# Designing a minibinder for small ribosomal subunit protein uS7cz/uS7cy

Target, small ribosomal subunit protein uS7cz/uS7cy: MSRRGTVEEKTAKSDPIYRNRLVNMLVNRILKHGKKSLAYQILYRAVKKIQQKTETNPLSVLRQAIRGVTPDIAVKARRVGGSTHQVPIEIGSTQGKALAIRWLLGAARKRPGRNMAFKLSSELVDAAKGSGDAVRKKEETHRMAEANRAFAHFR

Starting binder: MSYEERVRREIYERLRRLLKPNKRYSVEEIREAVEKVAENFESGLEILEVKSRDGVYGVRLRDKKSGKTFNYLFMETFTGLEISQVAQ

Here is the predicted structure of the unmutated complex.
Amino acid sequence: MSRRGTVEEKTAKSDPIYRNRLVNMLVNRILKHGKKSLAYQILYRAVKKIQQKTETNPLSVLRQAIRGVTPDIAVKARRVGGSTHQVPIEIGSTQGKALAIRWLLGAARKRPGRNMAFKLSSELVDAAKGSGDAVRKKEETHRMAEANRAFAHFR
Amino acid sequence: MSYEERVRREIYERLRRLLKPNKRYSVEEIREAVEKVAENFESGLEILEVKSRDGVYGVRLRDKKSGKTFNYLFMETFTGLEISQVAQ
Repeated sequence: MSRRGTVEEKTAKSDPIYRNRLVNMLVNRILKHGKKSLAYQILYRAVKKIQQKTETNPLSVLRQAIRGVTPDIAVKARRVGGSTHQVPIEIGSTQGKALAIRWLLGAARKRPGRNMAFKLSSELVDAAKGSGDAVRKKEETHRMAEANRAFAHFR
Repeated sequence: MSYEERVRREIYERLRRLLKPNKRYSVEEIREAVEKVAENFESGLEILEVKSRDGVYGVRLRDKKSGKTFNYLFMETFTGLEISQVAQ
């Protein structure tokens, strides 16, 4: 394998079943320590379970789940006048999708059971329908950000 | 660390002694905690405003010594109570 970013170093294209950017973003975050082969196995099994559960295109379910969990605004700690406090910040599309994927994976991991592929498929299906812990995280994040903005004037 | 930052941090820490992050509280329990912190604060804290909207409880406090104000929001989440320190 090349060490300097040759075509071989970009192995996502050499074994991408779906050729999907969101799939790659998910794979890169499923496991630490560069265990991409295992991360792909988990994702592919989850995708198959989604197809079995919904009898629809699992990439459409994935896109809908990520869209439903993607925030537009969040609160971030910021230094203001020498102090640190939370400020509402609009989130760009790329950052928003990264947050959504983090929340989906976190919510999946907290589901009961040992099988990560099953847990991930369950969370993705629920998120596509507007339910599940990742959707709740997005909704609560929006509610806190809106409250921060509204209460800055305190009326 | 400035005086203002120490006050902001101390208010938050006292609130968290009364309102644990992984426990649920009623609006009344939150209000009581805020009143207790304000009553017991050494420099004196005034409660200037209280508002509640869409499940978020908001408080504006003034430190009598400095005249500076501090805003806090309380929101129940599925993982527990969040307390947000809001810019003015």

All structures and binding changes here are computed predictions for each variant, not measurements.

## Trial 1

With R to E at position 60 and L to P at position 73, does the binder hold the target less or more avidly than the starting baseline?

Less avidly, the prediction says, and no reliable bound arrangement emerges. Binder R60 originally rests on target F154, and binder L73 on target M144, A147, N148 and F151. Proline may disrupt its strand, though either mutation could be responsible.

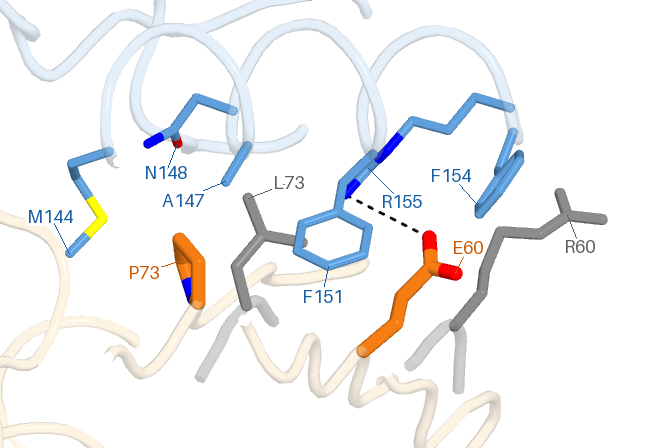
R to E at position 60 and L to P at position 73 (old side chains gray, new orange), with target M144, A147, N148, F151, F154 and R155 (blue). In every panel, a dashed line is a polar contact in that particular model; some don't hold up in repeat predictions, and the text doesn't count them.

## Trial 2

Would T to E at position 79 be a step backward?

No, it is a large predicted step forward, and becomes the baseline. The loop threonine has no lasting target contact, whereas glutamate forms salt bridges with target K110 and K137. Pairing with these positive charges likely explains the gain.

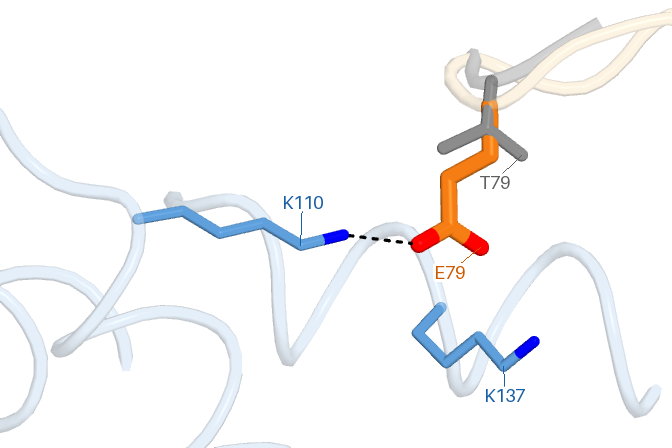
T to E at position 79, with target K110 and K137.

## Trial 3

How does G to W at position 58 change binding?

It severely erodes predicted binding and is dropped. The glycine, in the binder's second strand, only grazes target F151. With tryptophan the binder cannot be placed confidently, suggesting too little room for the ring.

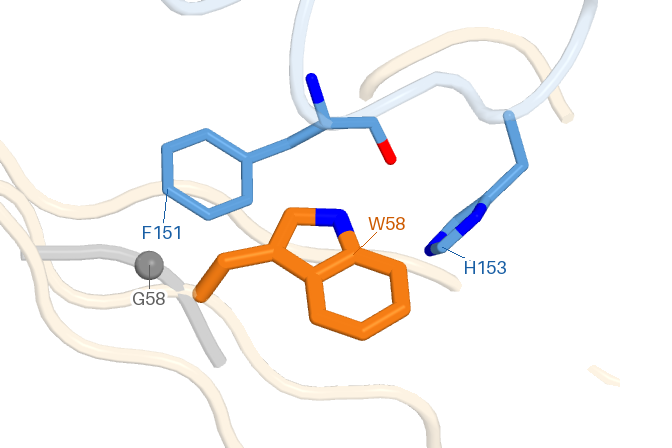
G to W at position 58, with target F151 and H153.

## Trial 4

Suppose E to V at position 49 and D to W at position 54 are introduced. What happens to binding?

It is expected to weaken, so the baseline stays. Valine loses the glutamate's contact with target F154. Tryptophan lies against target R143, A147 and A150 but lacks the aspartate's backbone hydrogen bond to R143, and binder R8 loses its bond to target S83. The added packing apparently cannot compensate.

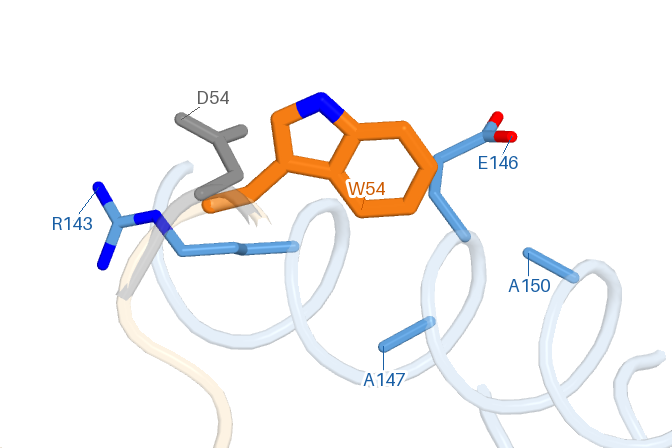
D to W at position 54, with target R143, E146, A147 and A150.

## Trial 5

What does E to N at position 5 do to affinity?

It leaves predicted affinity about unchanged and is not kept. This helix position still touches target S83 but no longer hydrogen-bonds to its backbone, so that bond seems to matter little.

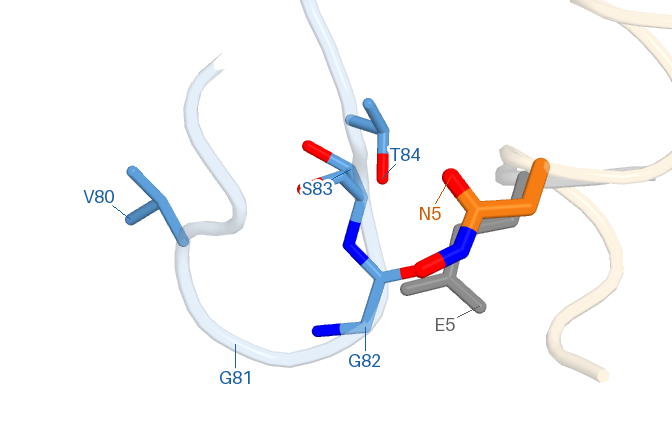
E to N at position 5, with target S83 and its neighbors.

## Trial 6

Do N to V at position 71 and S to Q at position 84 make the association less stable?

No, the modelled association becomes more stable, and both join the baseline. Valine packs against target F151, which asparagine only brushes. Glutamine keeps contact with target M144 and adds Q86, though the serine's hydrogen bond to target N148 is absent here. Binder V86 also reaches target A152. Better nonpolar packing may help, but neither mutation is tested alone.

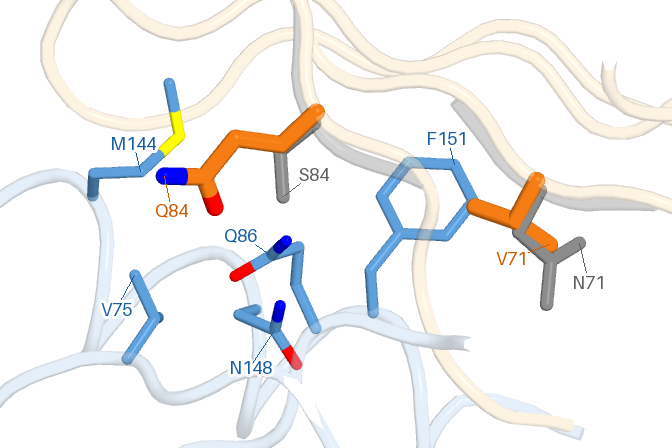
N to V at position 71 and S to Q at position 84, with target Q86, M144, N148 and F151.

## Trial 7

Does the variant with K to L at position 51 and M to I at position 75 bind less or more avidly?

Far less avidly in the prediction, which finds no dependable complex, so both are discarded. In the baseline, binder K51 lies on target F151 and F154, and binder M75 on target E140, R143 and M144. Branched replacements may fit worse than these long, flexible chains.

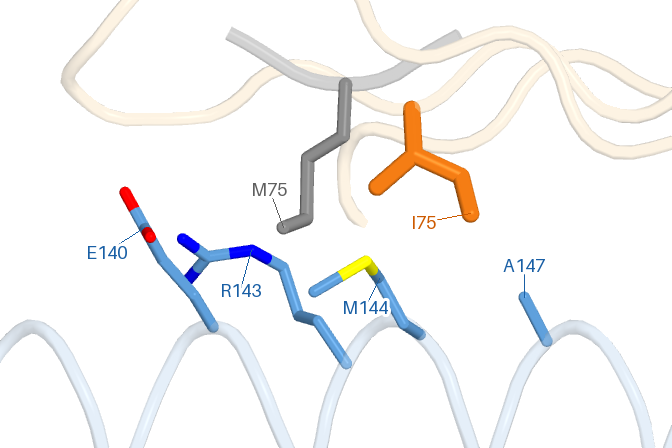
M to I at position 75, with target E140, R143, M144 and A147.

## Trial 8

Would G to L at position 58 and V to Y at position 86 set the binder back?

Yes, computed binding worsens greatly, and the baseline stands. Leucine meets target F151, while tyrosine trades target N148 and A152 for Q86 and R155. The binder loses its D54 salt bridge to target R143, its L73 contact with target A147 and its Q85 backbone bond to target Q86. Bulk at position 58 may again displace the binder, though tyrosine could contribute.

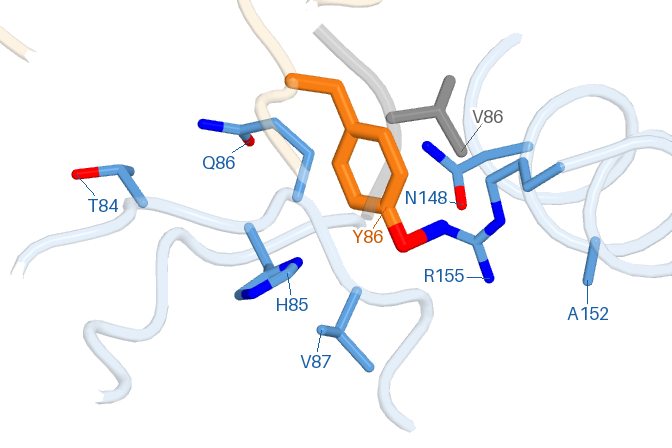
V to Y at position 86, with target Q86, N148, A152 and R155.

## Trial 9

Briefly, how do I to L at position 11 and K to R at position 51 change binding?

They boost predicted binding and are carried forward. Position 11 has no stable target contact either way, and arginine, like lysine, rests on target F151 and F154. Binder E4 gains a hydrogen bond to target S83, and binder R53 reaches target F151. However, target R143 loses its salt bridge with binder D54 and has the like-charged binder R24 nearby. Arginine's flat end may suit the aromatic rings, but these mixed changes leave the cause uncertain.

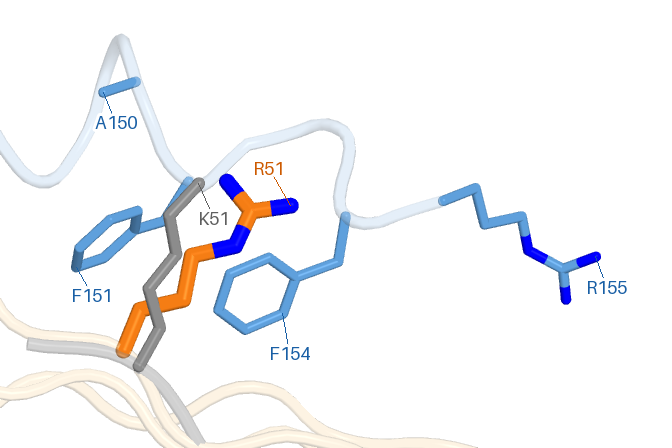
K to R at position 51, with target A150, F151, F154 and R155.

## Trial 10

Suppose the binder takes F to W at position 78 and A to N at position 87. How does binding respond?

It is predicted to weaken sharply, so neither stays. Phenylalanine nestles against target D133, R136, K137 and E140. Tryptophan keeps the backbone bond to E140 but packs only against target K110 and R136, perhaps being too large. Asparagine still touches target H85 but loses the alanine's backbone pairing with target Q86.

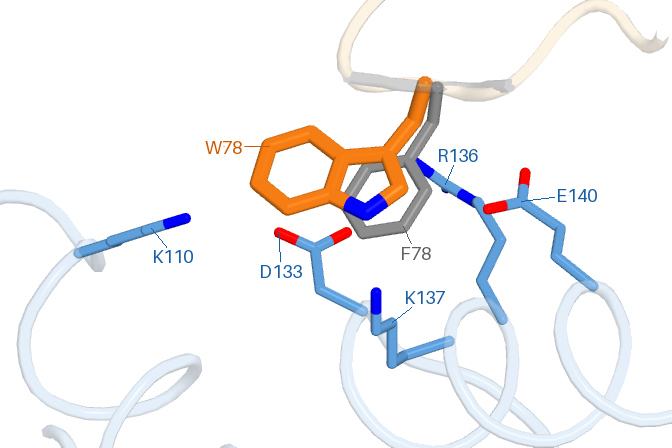
F to W at position 78, with target K110, D133, R136, K137 and E140.

## Trial 11

What do R to E at position 51 and L to K at position 73 do to affinity?

They lower predicted affinity greatly and are rejected. Glutamate still contacts target F151 and F154. Lysine adds hydrogen bonds to target N148 and the M144 backbone but loses A147. Placing a charge in this largely nonpolar patch may cost more than the bonds repay, and the charge reversal at position 51 may also hurt.

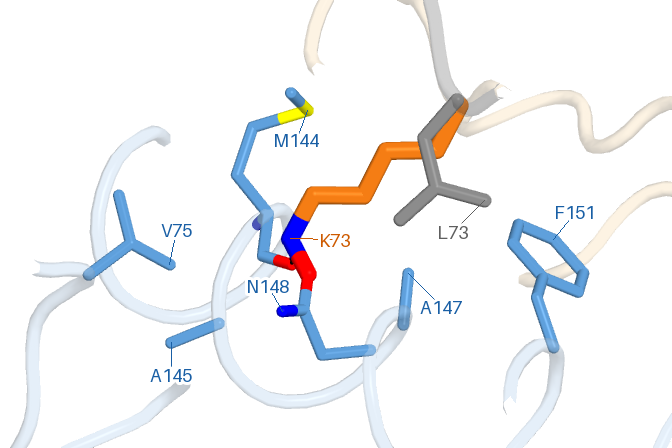
L to K at position 73, with target M144, A147, N148 and F151.

## Trial 12

Do T to Y at position 77 and E to W at position 79 destabilize the association?

Yes, the modelled association is much less stable, and the baseline holds. Tyrosine adds target M144 to the threonine's contact with E140, while binder F78 stops packing against target E140. Tryptophan merely touches target K137, giving up the salt bridges to K110 and K137. Given trial 2, that loss is the likeliest cause.

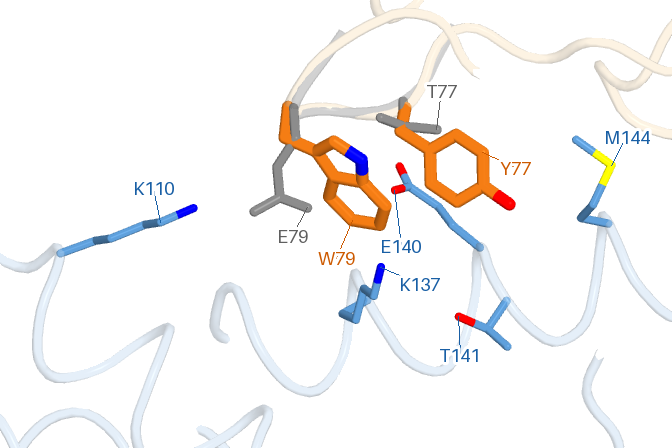
T to Y at position 77 and E to W at position 79, with target K110, K137, E140 and M144.

## Trial 13

With V to L at position 56 and E to I at position 82, is the target bound less or more avidly?

Less avidly, by prediction, so neither is kept. Valine contacts target R143, M144 and A147, whereas leucine retains only A147. Isoleucine scarcely reaches target M144, where glutamate had rested. Thinner packing around that methionine may explain the decline.

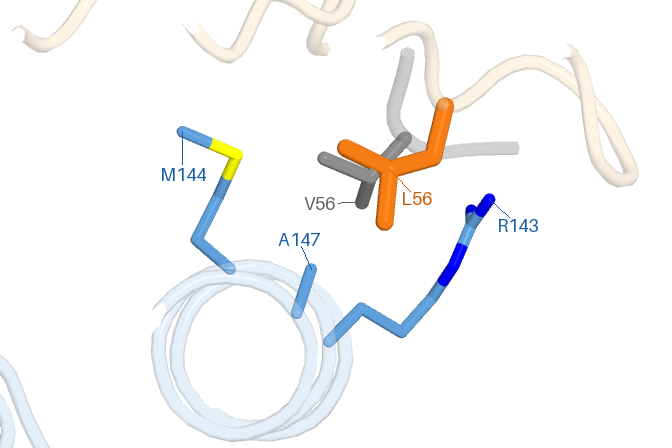
V to L at position 56, with target R143, M144 and A147.

## Trial 14

Would L to F at position 73 and V to Y at position 86 be a step backward?

Yes, predicted binding worsens, and the baseline remains. Phenylalanine gains target F154 but leaves M144 and A147. Tyrosine adds target Q86 and R155 and a hydrogen bond to N148, while binder Q84 and Q85 lose theirs to target N148 and H85, respectively. The larger rings seem to disturb an existing fit.

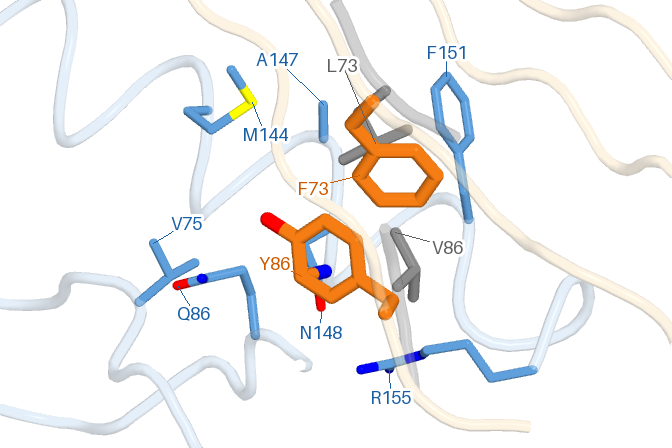
L to F at position 73 and V to Y at position 86, with target Q86, M144, A147, N148, F151 and R155.

## Trial 15

In short, how does Q to L at position 85 change binding?

It leaves computed binding much as it is and is not adopted. Leucine loses the hydrogen bond to target H85 but still lies against it and keeps the backbone pairing with target Q86, which may matter more.

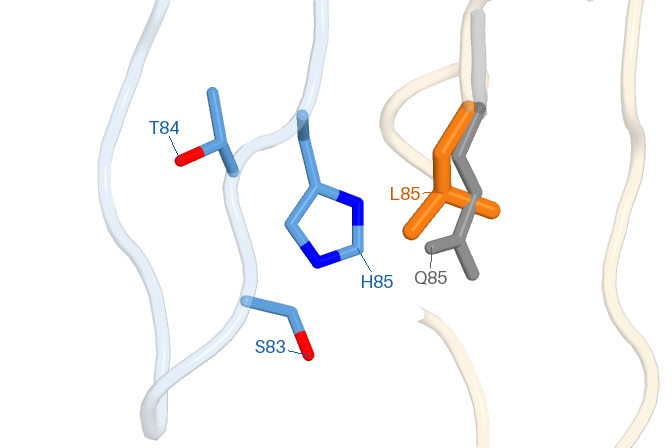
Q to L at position 85, with target S83, T84 and H85.

## Trial 16

Suppose I to V at position 47 is introduced. What happens to binding?

Little change is expected, and the baseline keeps isoleucine. Neither side chain steadily touches the target from this spot in the first strand.

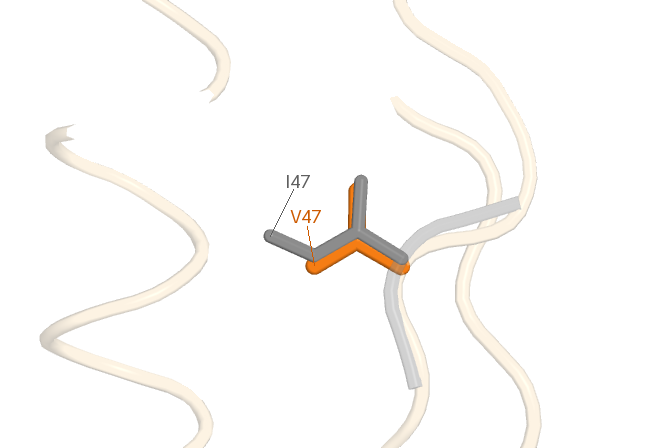
I to V at position 47, with no target residue close enough to draw.

## Trial 17

What does L to I at position 18 do to affinity?

It lowers predicted affinity and is dropped. Neither residue has a lasting target contact from this helix position, so direct contacts offer no explanation. Binder E4 loses its bond to target S83 and binder V56 its contact with target M144, possibly through a shift in the fold.

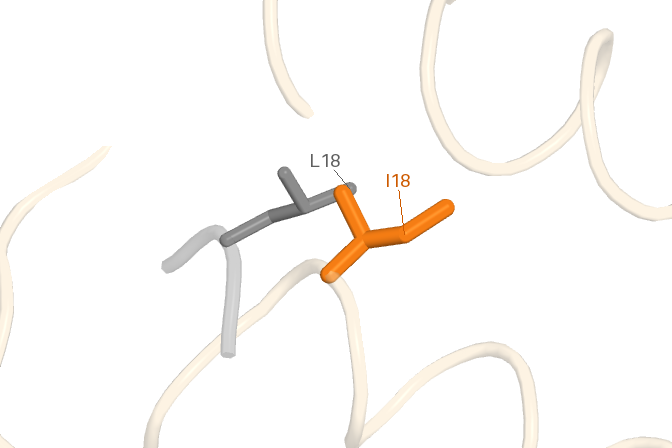
L to I at position 18, with the old binder overlaid on the new pose and no target residue close enough to draw.

## What does this target want from a binder?

The best design comes from trial 9 and is predicted to bind far better than the start. It carries I to L at position 11, K to R at position 51, N to V at position 71, T to E at position 79 and S to Q at position 84.

Final binder: MSYEERVRRELYERLRRLLKPNKRYSVEEIREAVEKVAENFESGLEILEVRSRDGVYGVRLRDKKSGKTFVYLFMETFEGLEIQQVAQ

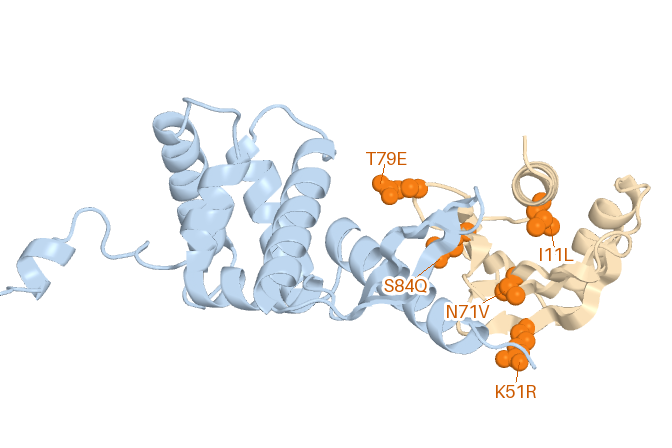
The final complex, with the target pale blue, the binder pale orange and the mutated side chains as orange spheres.

The predictions most clearly favor an acidic residue at binder position 79, facing target K110 and K137. They also favor nonpolar binder residues V56, L73, M75 and F78 along the target helix from D133 to F151, with binder R51 and V71 near the target's F151 and F154 rings. At the binder's tail, they favor backbone pairing of positions 85 and 87 with target Q86, alongside glutamine at position 84. Most of these preferences rest on paired mutations and are less certain than the one at position 79.

The predictions disfavor bulk at binder position 58 and even a subtle swap at position 18. Variants with proline, lysine or phenylalanine at position 73, or tyrosine at position 86, also fare worse, suggesting that new contacts seldom help when they disturb the existing fit.